Q: The target is a cyclophilin-like domain-containing protein from Chitinophagaceae.

Target sequence: MNLNPTKVSAVLCLLTIAACRKSDDNNTSAGKGGNTAVIAKMAHHNISKNIINGTVYIKYNSLDAPANDTYDDSIACQIINEVPIAAFPSLKKGDYYFFARGYDTSFAASVVGGTPYTISDNSTQVDTLAVAVDEKR

Starting minibinder: SEEEEEAKREAYQIYRLLVIKALKSFKKGEVSKSEARKMLKFLEERNPAIAEVVKEVREEVEAAEEEEEQ

Modelled complex:
């Protein structure tokens, strides 16, 4: 027992490190339960007034569009002052991918587009996010 | 001016929508009562015109049974 005191010290250090790392995972994971509200606003060539049937999709813990087109939540836009708006209340610090789809009546075309967005802290805040869309091919 | 009044109406509608969404998130158990309380206070401070909507929603949040760790 007295011959290997270093071995015991190393084990104690490892346990301490593991406990600290578990704490951080819960605080940095994207998703609901945080302090940021995001107002997603759709625009086609910086013009919002002709977009109808808008829906904004959100992917947690990703800065890229999911390959299988599977999102964690979606919100149908409400038209406020001629702008299609989806409000995501209570998001945590983390990485997100926002994807919007709709129909632009002035172009007579379906429009889609997505943007990554990172919420960098857990302070209480309201962020406005422009989701640019373009005609579907 | 007309632009200023449009901007106020837009902000009122957006913040009212955020208040309603905060209540829905709380009722679904996605946020705690404490988190809902903080967001409602913040929204009202940012746009005092929504004070009556916030008052009604705050009453619902405070009356609801909080999820317990047991």
């Amino acid at each position: 027992m007295n011959l290997n005191p270093t071995k015991v010290s190393a084990v104690l250090c490892l346990l301490t490190i593991a406990a600290c790392r578990k704490s951080d995972d819960n605080n940095t994971s994207a998703g609901k339960g945080g302090n940021t509200a995001v107002i997603a606003k759709m625009a086609h060539h910086n013009i919002s007034k002709n977009i109808i049937n808008g829906t904004v999709y959100i992917k947690y813990n990703s800065l890229d569009a999911p390959a299988n087109d599977t999102y964690d939540d979606s919100i149908a836009c409400q038209i406020i002052n001629e702008v299609p708006i989806a409000a995501f209340p209570s998001l945590k610090k983390g990485d997100y991918y926002f994807f919007a789809r709709g129909y632009d009546t002035s172009f007579a075309a379906s429009v889609v587009g997505g943007t990554p967005y990172t919420i960098s802290d857990n302070s209480t805040q309201v962020d406005t996010l422009a989701v640019a869309v373009d005609e579907k091919r | 001016s007309e632009e200023e009044e449009e901007a106020k109406r837009e902000a009122y509608q957006i913040y009212r929508l955020l208040v309603i969404k905060a209540l829905k998130s709380f009722k679904k158990g996605e946020v705690s009562k404490s988190e809902a309380r903080k967001m409602l206070k913040f929204l009202e401070e940012r746009n005092p015109a929504i004070a009556e909507v916030v008052k009604e929603v705050r009453e619902e949040v405070e009356a609801a049974e909080e999820e317990e760790e047991q």

All structures and binding effects here come from computation, not measurement.

In round one, is F42K predicted to improve on the starting binder?

A: No, it is a large step backward. F42, on the binder's second helix, lies against target strand residues T124, Q125 and V126. With lysine, no reliable bound arrangement emerges, suggesting that a flexible, charged chain cannot substitute for the ring's broad surface.

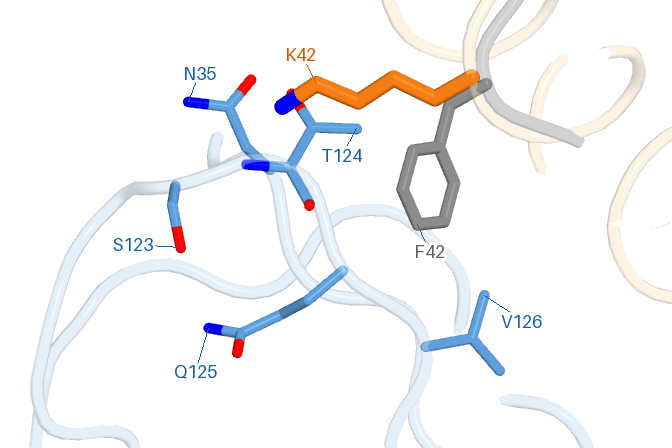
F42K is overlaid on the earlier pose, with the old side chain gray, the new one orange, and target residues including T124, Q125 and V126 blue. In every panel, a dashed line is a polar contact in that particular model; the text goes by what most predictions agree on, which may be fewer bonds.

Q: How would I14L/L18Y/K21Q/E30Y change engagement with the target?

A: It sharply weakens predicted engagement, so the starting design remains the incumbent. On the binder's first helix, I14 and L18 cover the target's nonpolar I39, I80, I85 and V126, while K21 meets target P89. Binder loop residue E30 pairs with the target's oppositely charged K32. The variant cannot be placed confidently, and no single replacement can be blamed.

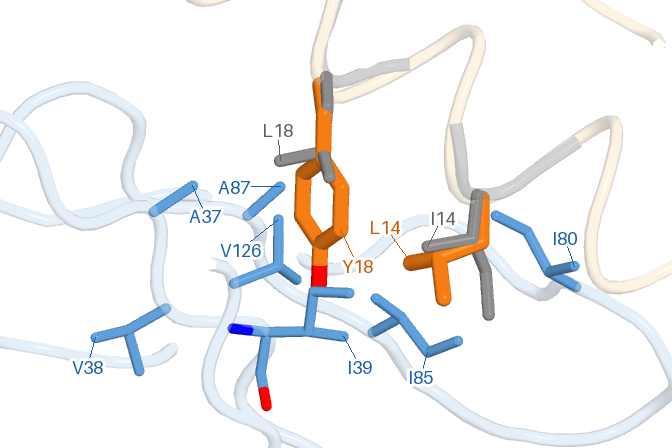
L18Y and I14L are overlaid on the earlier pose near target I39, I80, I85 and V126.

Q: Is Q13L/L17S/L18Q/F42L a stronger or weaker binder than the incumbent?

A: A much weaker one, by prediction, with no dependable pose. The original side chains reach target I80, Q78, A87, I39 and the T124 to V126 stretch. Making two leucines polar while shrinking the phenylalanine plausibly removes too much hydrophobic surface.

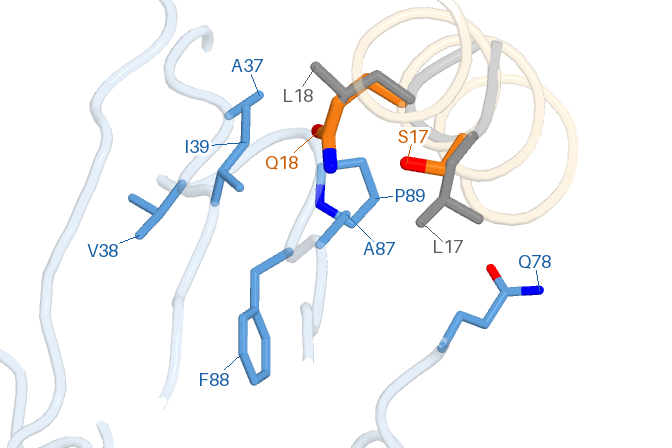
L18Q and L17S are overlaid on the earlier pose near target I39, Q78 and A87.

Q: Is K38H an improvement over the incumbent?

A: No, its predicted binding is on par. The second-helix lysine only grazes target T124, whereas histidine hydrogen-bonds to target N35 and T124. Binder L18 and E35 also gain contacts with target P89 and G33, respectively. The new bonds may merely replace bonds to water, and K38 stays.

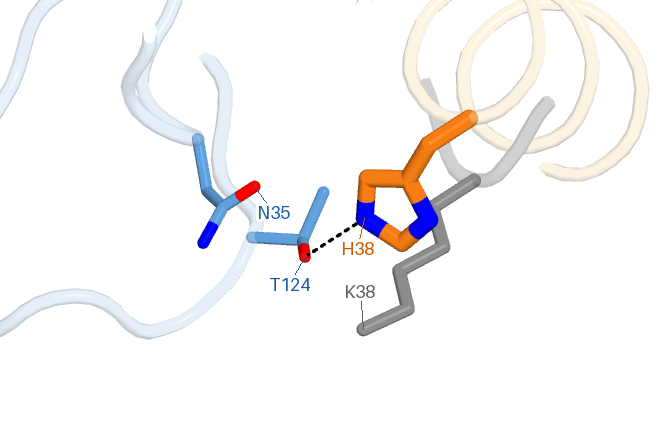
K38H is shown with target N35 and T124.

Q: What would E35T do to engagement?

A: It greatly strengthens modelled engagement and joins the incumbent. On the second helix, glutamate brushes target G33 and N35, and threonine just as lightly touches G34 and N35. These contacts do not explain the gain, though a shorter, uncharged side chain may sit more easily beside this glycine-rich loop.

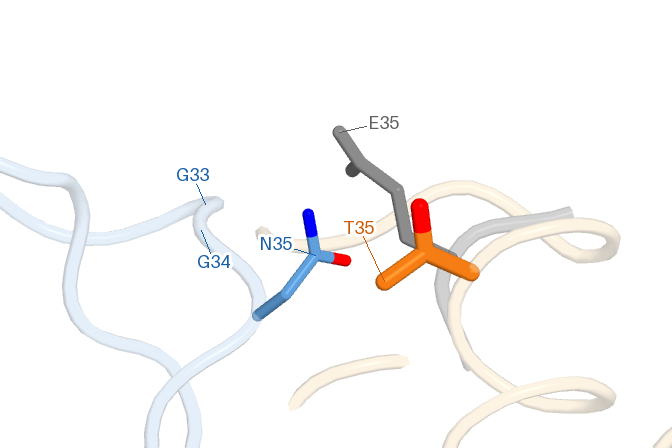
E35T is shown with target G33, G34 and N35.

Q: Does E10Y make a stronger binder or a weaker one?

A: A far stronger one in the predictions, and it becomes the incumbent. The first-helix glutamate forms a salt bridge with target K41 and a hydrogen bond to target N81. Tyrosine gives up both and rests against the target's I80, N81 and V83. Covering that partly nonpolar patch appears to outweigh the lost polar bonds.

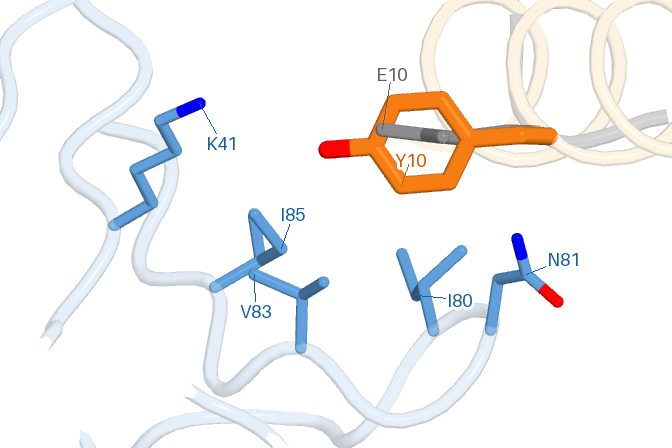
E10Y is shown with target K41, I80, N81 and V83.

Q: Does Y10E/K21N/F42Y/E66D improve on that?

A: No, predicted binding falls, and the set is dropped. Binder position 10 trades its ring contacts for the earlier bonds to target K41 and N81. Where K21 leans on target A87 and P89, asparagine hydrogen-bonds to the A87 backbone and still meets P89. Binder Y42 keeps the phenylalanine's partners, and loop position 66 has no lasting contact either way. Losing Y10 is a plausible cause, given the previous round.

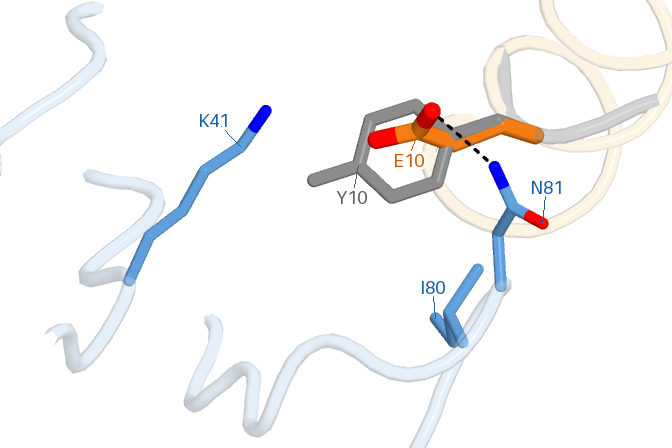
Y10E is shown near target K41, I80 and N81, with the old binder overlaid on the new pose.

Q: How would E30Q/T35R/M39G/L43H affect engagement?

A: It is expected to weaken it severely, and no trustworthy pose emerges. The binder loses the charge that pairs with target K32, the methionine against target T124 and a leucine skimming target V126. Arginine may also crowd the target's G34 and N35, and glycine may loosen the second helix, but these effects cannot be separated.

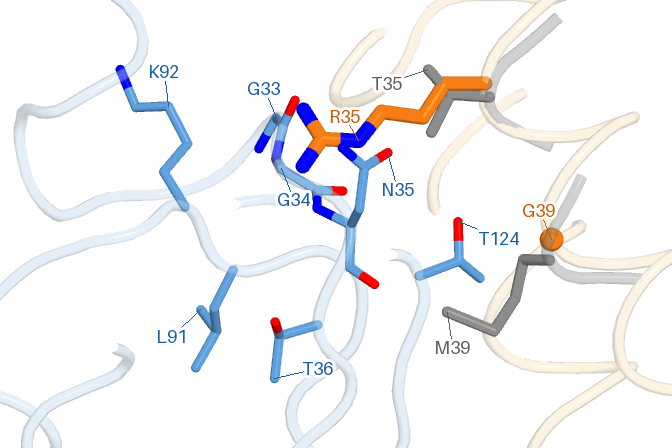
M39G and T35R are overlaid on the earlier pose near target G34, N35 and T124.

Q: Which describes Y10E/R16S/K21N/A22L, stronger than the incumbent or weaker?

A: Stronger, as computed, and all four first-helix replacements carry forward. Binder E10 again bonds to target K41 and N81, N21 bonds to the target's A87 backbone, and position 16 still has no steady partner. Unlike alanine, L22 reaches target P89.

Elsewhere, binder E6 gains target N81, Y15 gains target V126, and L18 shifts from target V126 to A37. Binder V31 and M39 lose their packing against target G33 and T124. Since Y10E/K21N also appears in a losing round, leucine against proline is an attractive explanation, but no variant isolates it.

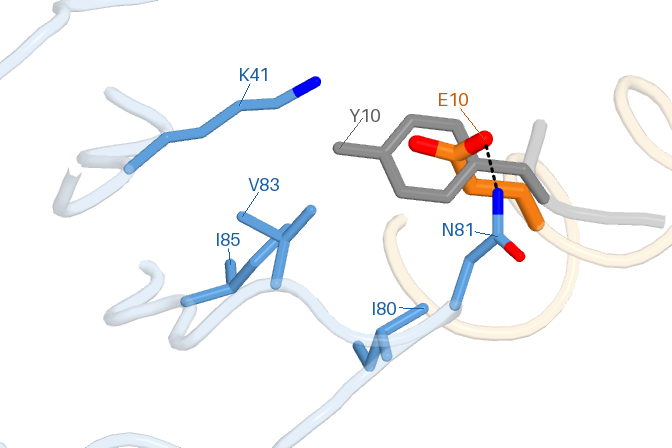
Y10E is shown with target K41, I80, N81 and V83.

Q: Is Y15F an improvement?

A: No, it is predicted to be on par, so Y15 stays. Either ring on the first helix lies against target V126, suggesting that the hydroxyl adds little.

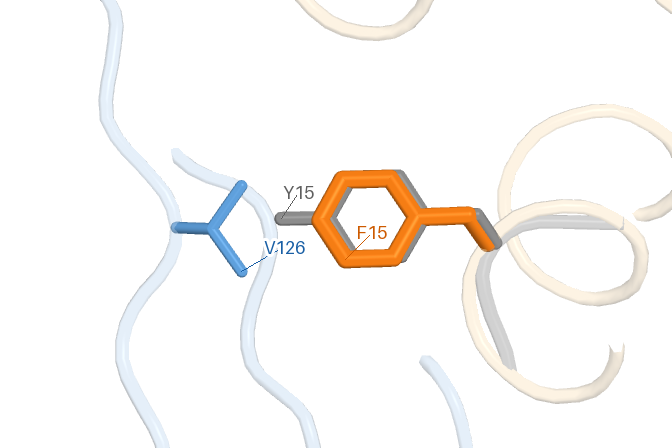
Y15F is shown with target V126.

Q: How would L17H change engagement?

A: It leaves computed engagement about the same and is not kept. Leucine touches target Q78 and A87, while histidine retains only Q78. This first-helix site seems to tolerate a more polar side chain of similar size.

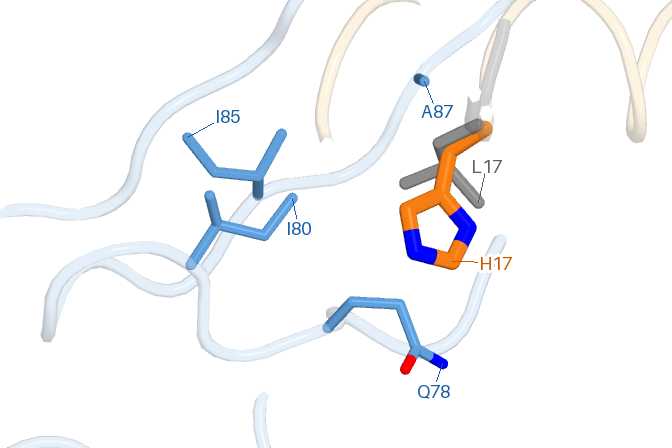
L17H is shown with target Q78, I80, I85 and A87.

Q: Is E10T/Q13S/L18H/M39Q stronger or weaker?

A: Far weaker in the predictions, although most contacts survive. Binder T10 keeps target N81 but loses the K41 salt bridge, S13 and Q39 still meet target I80 and N35, and binder K38 leaves target T124. H18 adds target V38 and P89 to the leucine's A37, I39 and A87. Burying polar histidine in that hydrophobic patch may cost more than the added contacts return, though the other replacements could contribute.

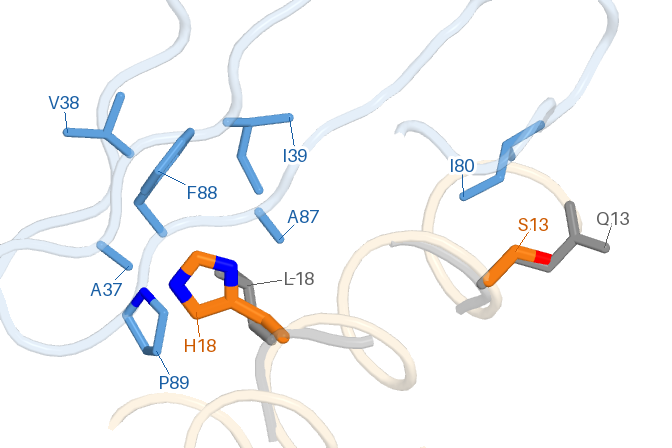
L18H and Q13S are shown with target A37, I39, I80, A87 and P89.

Q: Does T35V improve on the incumbent?

A: No, modelled binding is comparable, and T35 remains. Both side chains only skim target G33, G34, N35 and S90. Valine has threonine's shape without its hydroxyl, so compactness or lack of charge probably matters more here than hydrogen bonding.

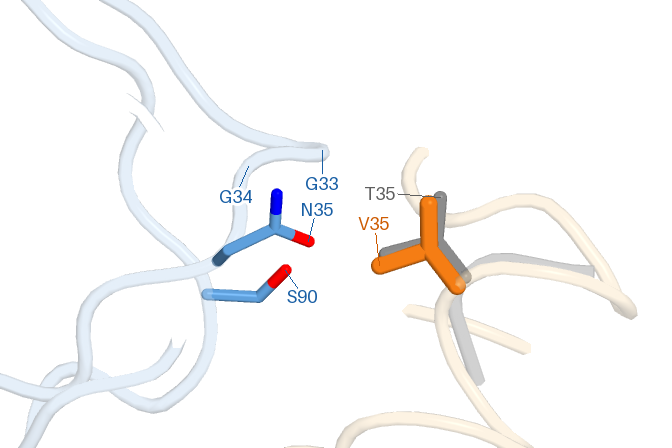
T35V is shown with target G33, G34, N35 and S90.

Q: What does E10N do to engagement?

A: Predicted engagement is essentially unchanged, and E10 stays. Asparagine still touches target N81 but loses both the hydrogen bond to it and the salt bridge to target K41. Those bonds therefore seem to contribute little, consistent with the earlier gain from tyrosine.

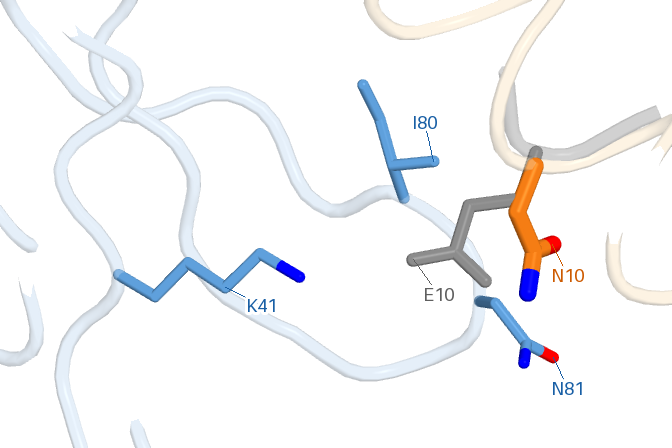
E10N is shown with target K41, I80 and N81.

Q: Does Q13E give a stronger binder or a weaker one?

A: Neither; it is expected to bind equivalently and is not adopted. Both first-helix side chains rest on target I80, probably through the carbon stem they share, which would explain why charge matters little.

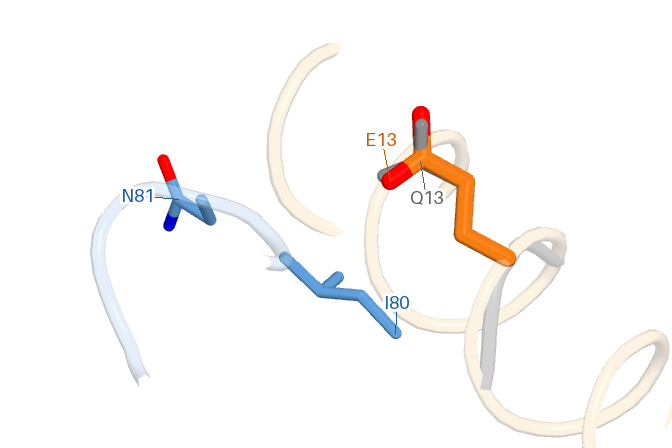
Q13E is shown with target I80 and N81.

Q: Is L17W/V31H/F42S/R46I an improvement?

A: No, it is a large predicted setback. Binder W17 spreads beyond target Q78 and A87 to I75, C77, I85 and A86. H31 meets target G33 more fully than valine does, and I46 keeps the arginine's contact with target V126. However, S42 holds only target T124, losing Q125 and V126. Binder L18 also exchanges target I39 for V126, and K38 loses target T124. Removing the F42 ring is a likely contributor, given F42K, though tryptophan might also displace the first helix.

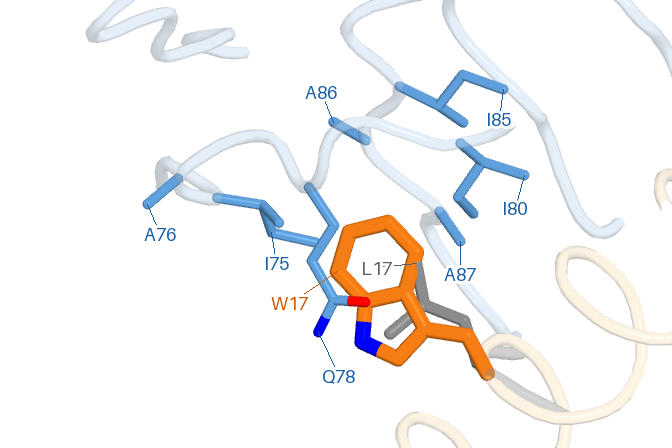
L17W is shown with target I75, Q78, I85, A86 and A87.

Q: Which design comes out best overall?

A: The one carrying R16S/K21N/A22L/E35T, which is predicted to bind far better than the start and has a confidently modelled interface.

Its sequence: SEEEEEAKREAYQIYSLLVINLLKSFKKGEVSKSTARKMLKFLEERNPAIAEVVKEVREEVEAAEEEEEQ

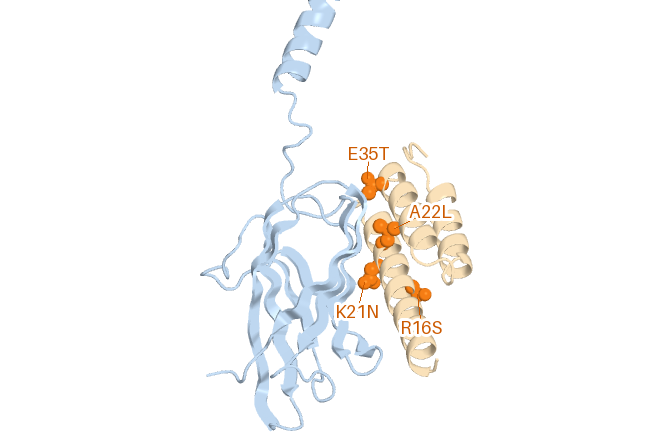
The final complex shows the target in pale blue and the binder in pale orange, with side chains that differ from the start as orange spheres.

Q: What does this target want from a binder?

A: The predictions favor hydrophobic coverage of its strands: binder I14 and L18 over the patch around target I39, and an aromatic ring at position 42 across target T124 to V126. They also favor a compact, uncharged threonine or valine at binder position 35. N21 bonding to the target's A87 backbone and L22 against target P89 belong to a successful set, without separate proof for either. At binder position 10, tyrosine is strongly favored when introduced alone, though it is untested alongside L22.

Binder positions 13, 15, 17 and 38 tolerate the single replacements tried. The predictions argue against lysine at position 42 and, less directly, against small residues there or polar ones at 18. Extra contacts or hydrogen bonds alone do not ensure better predicted binding.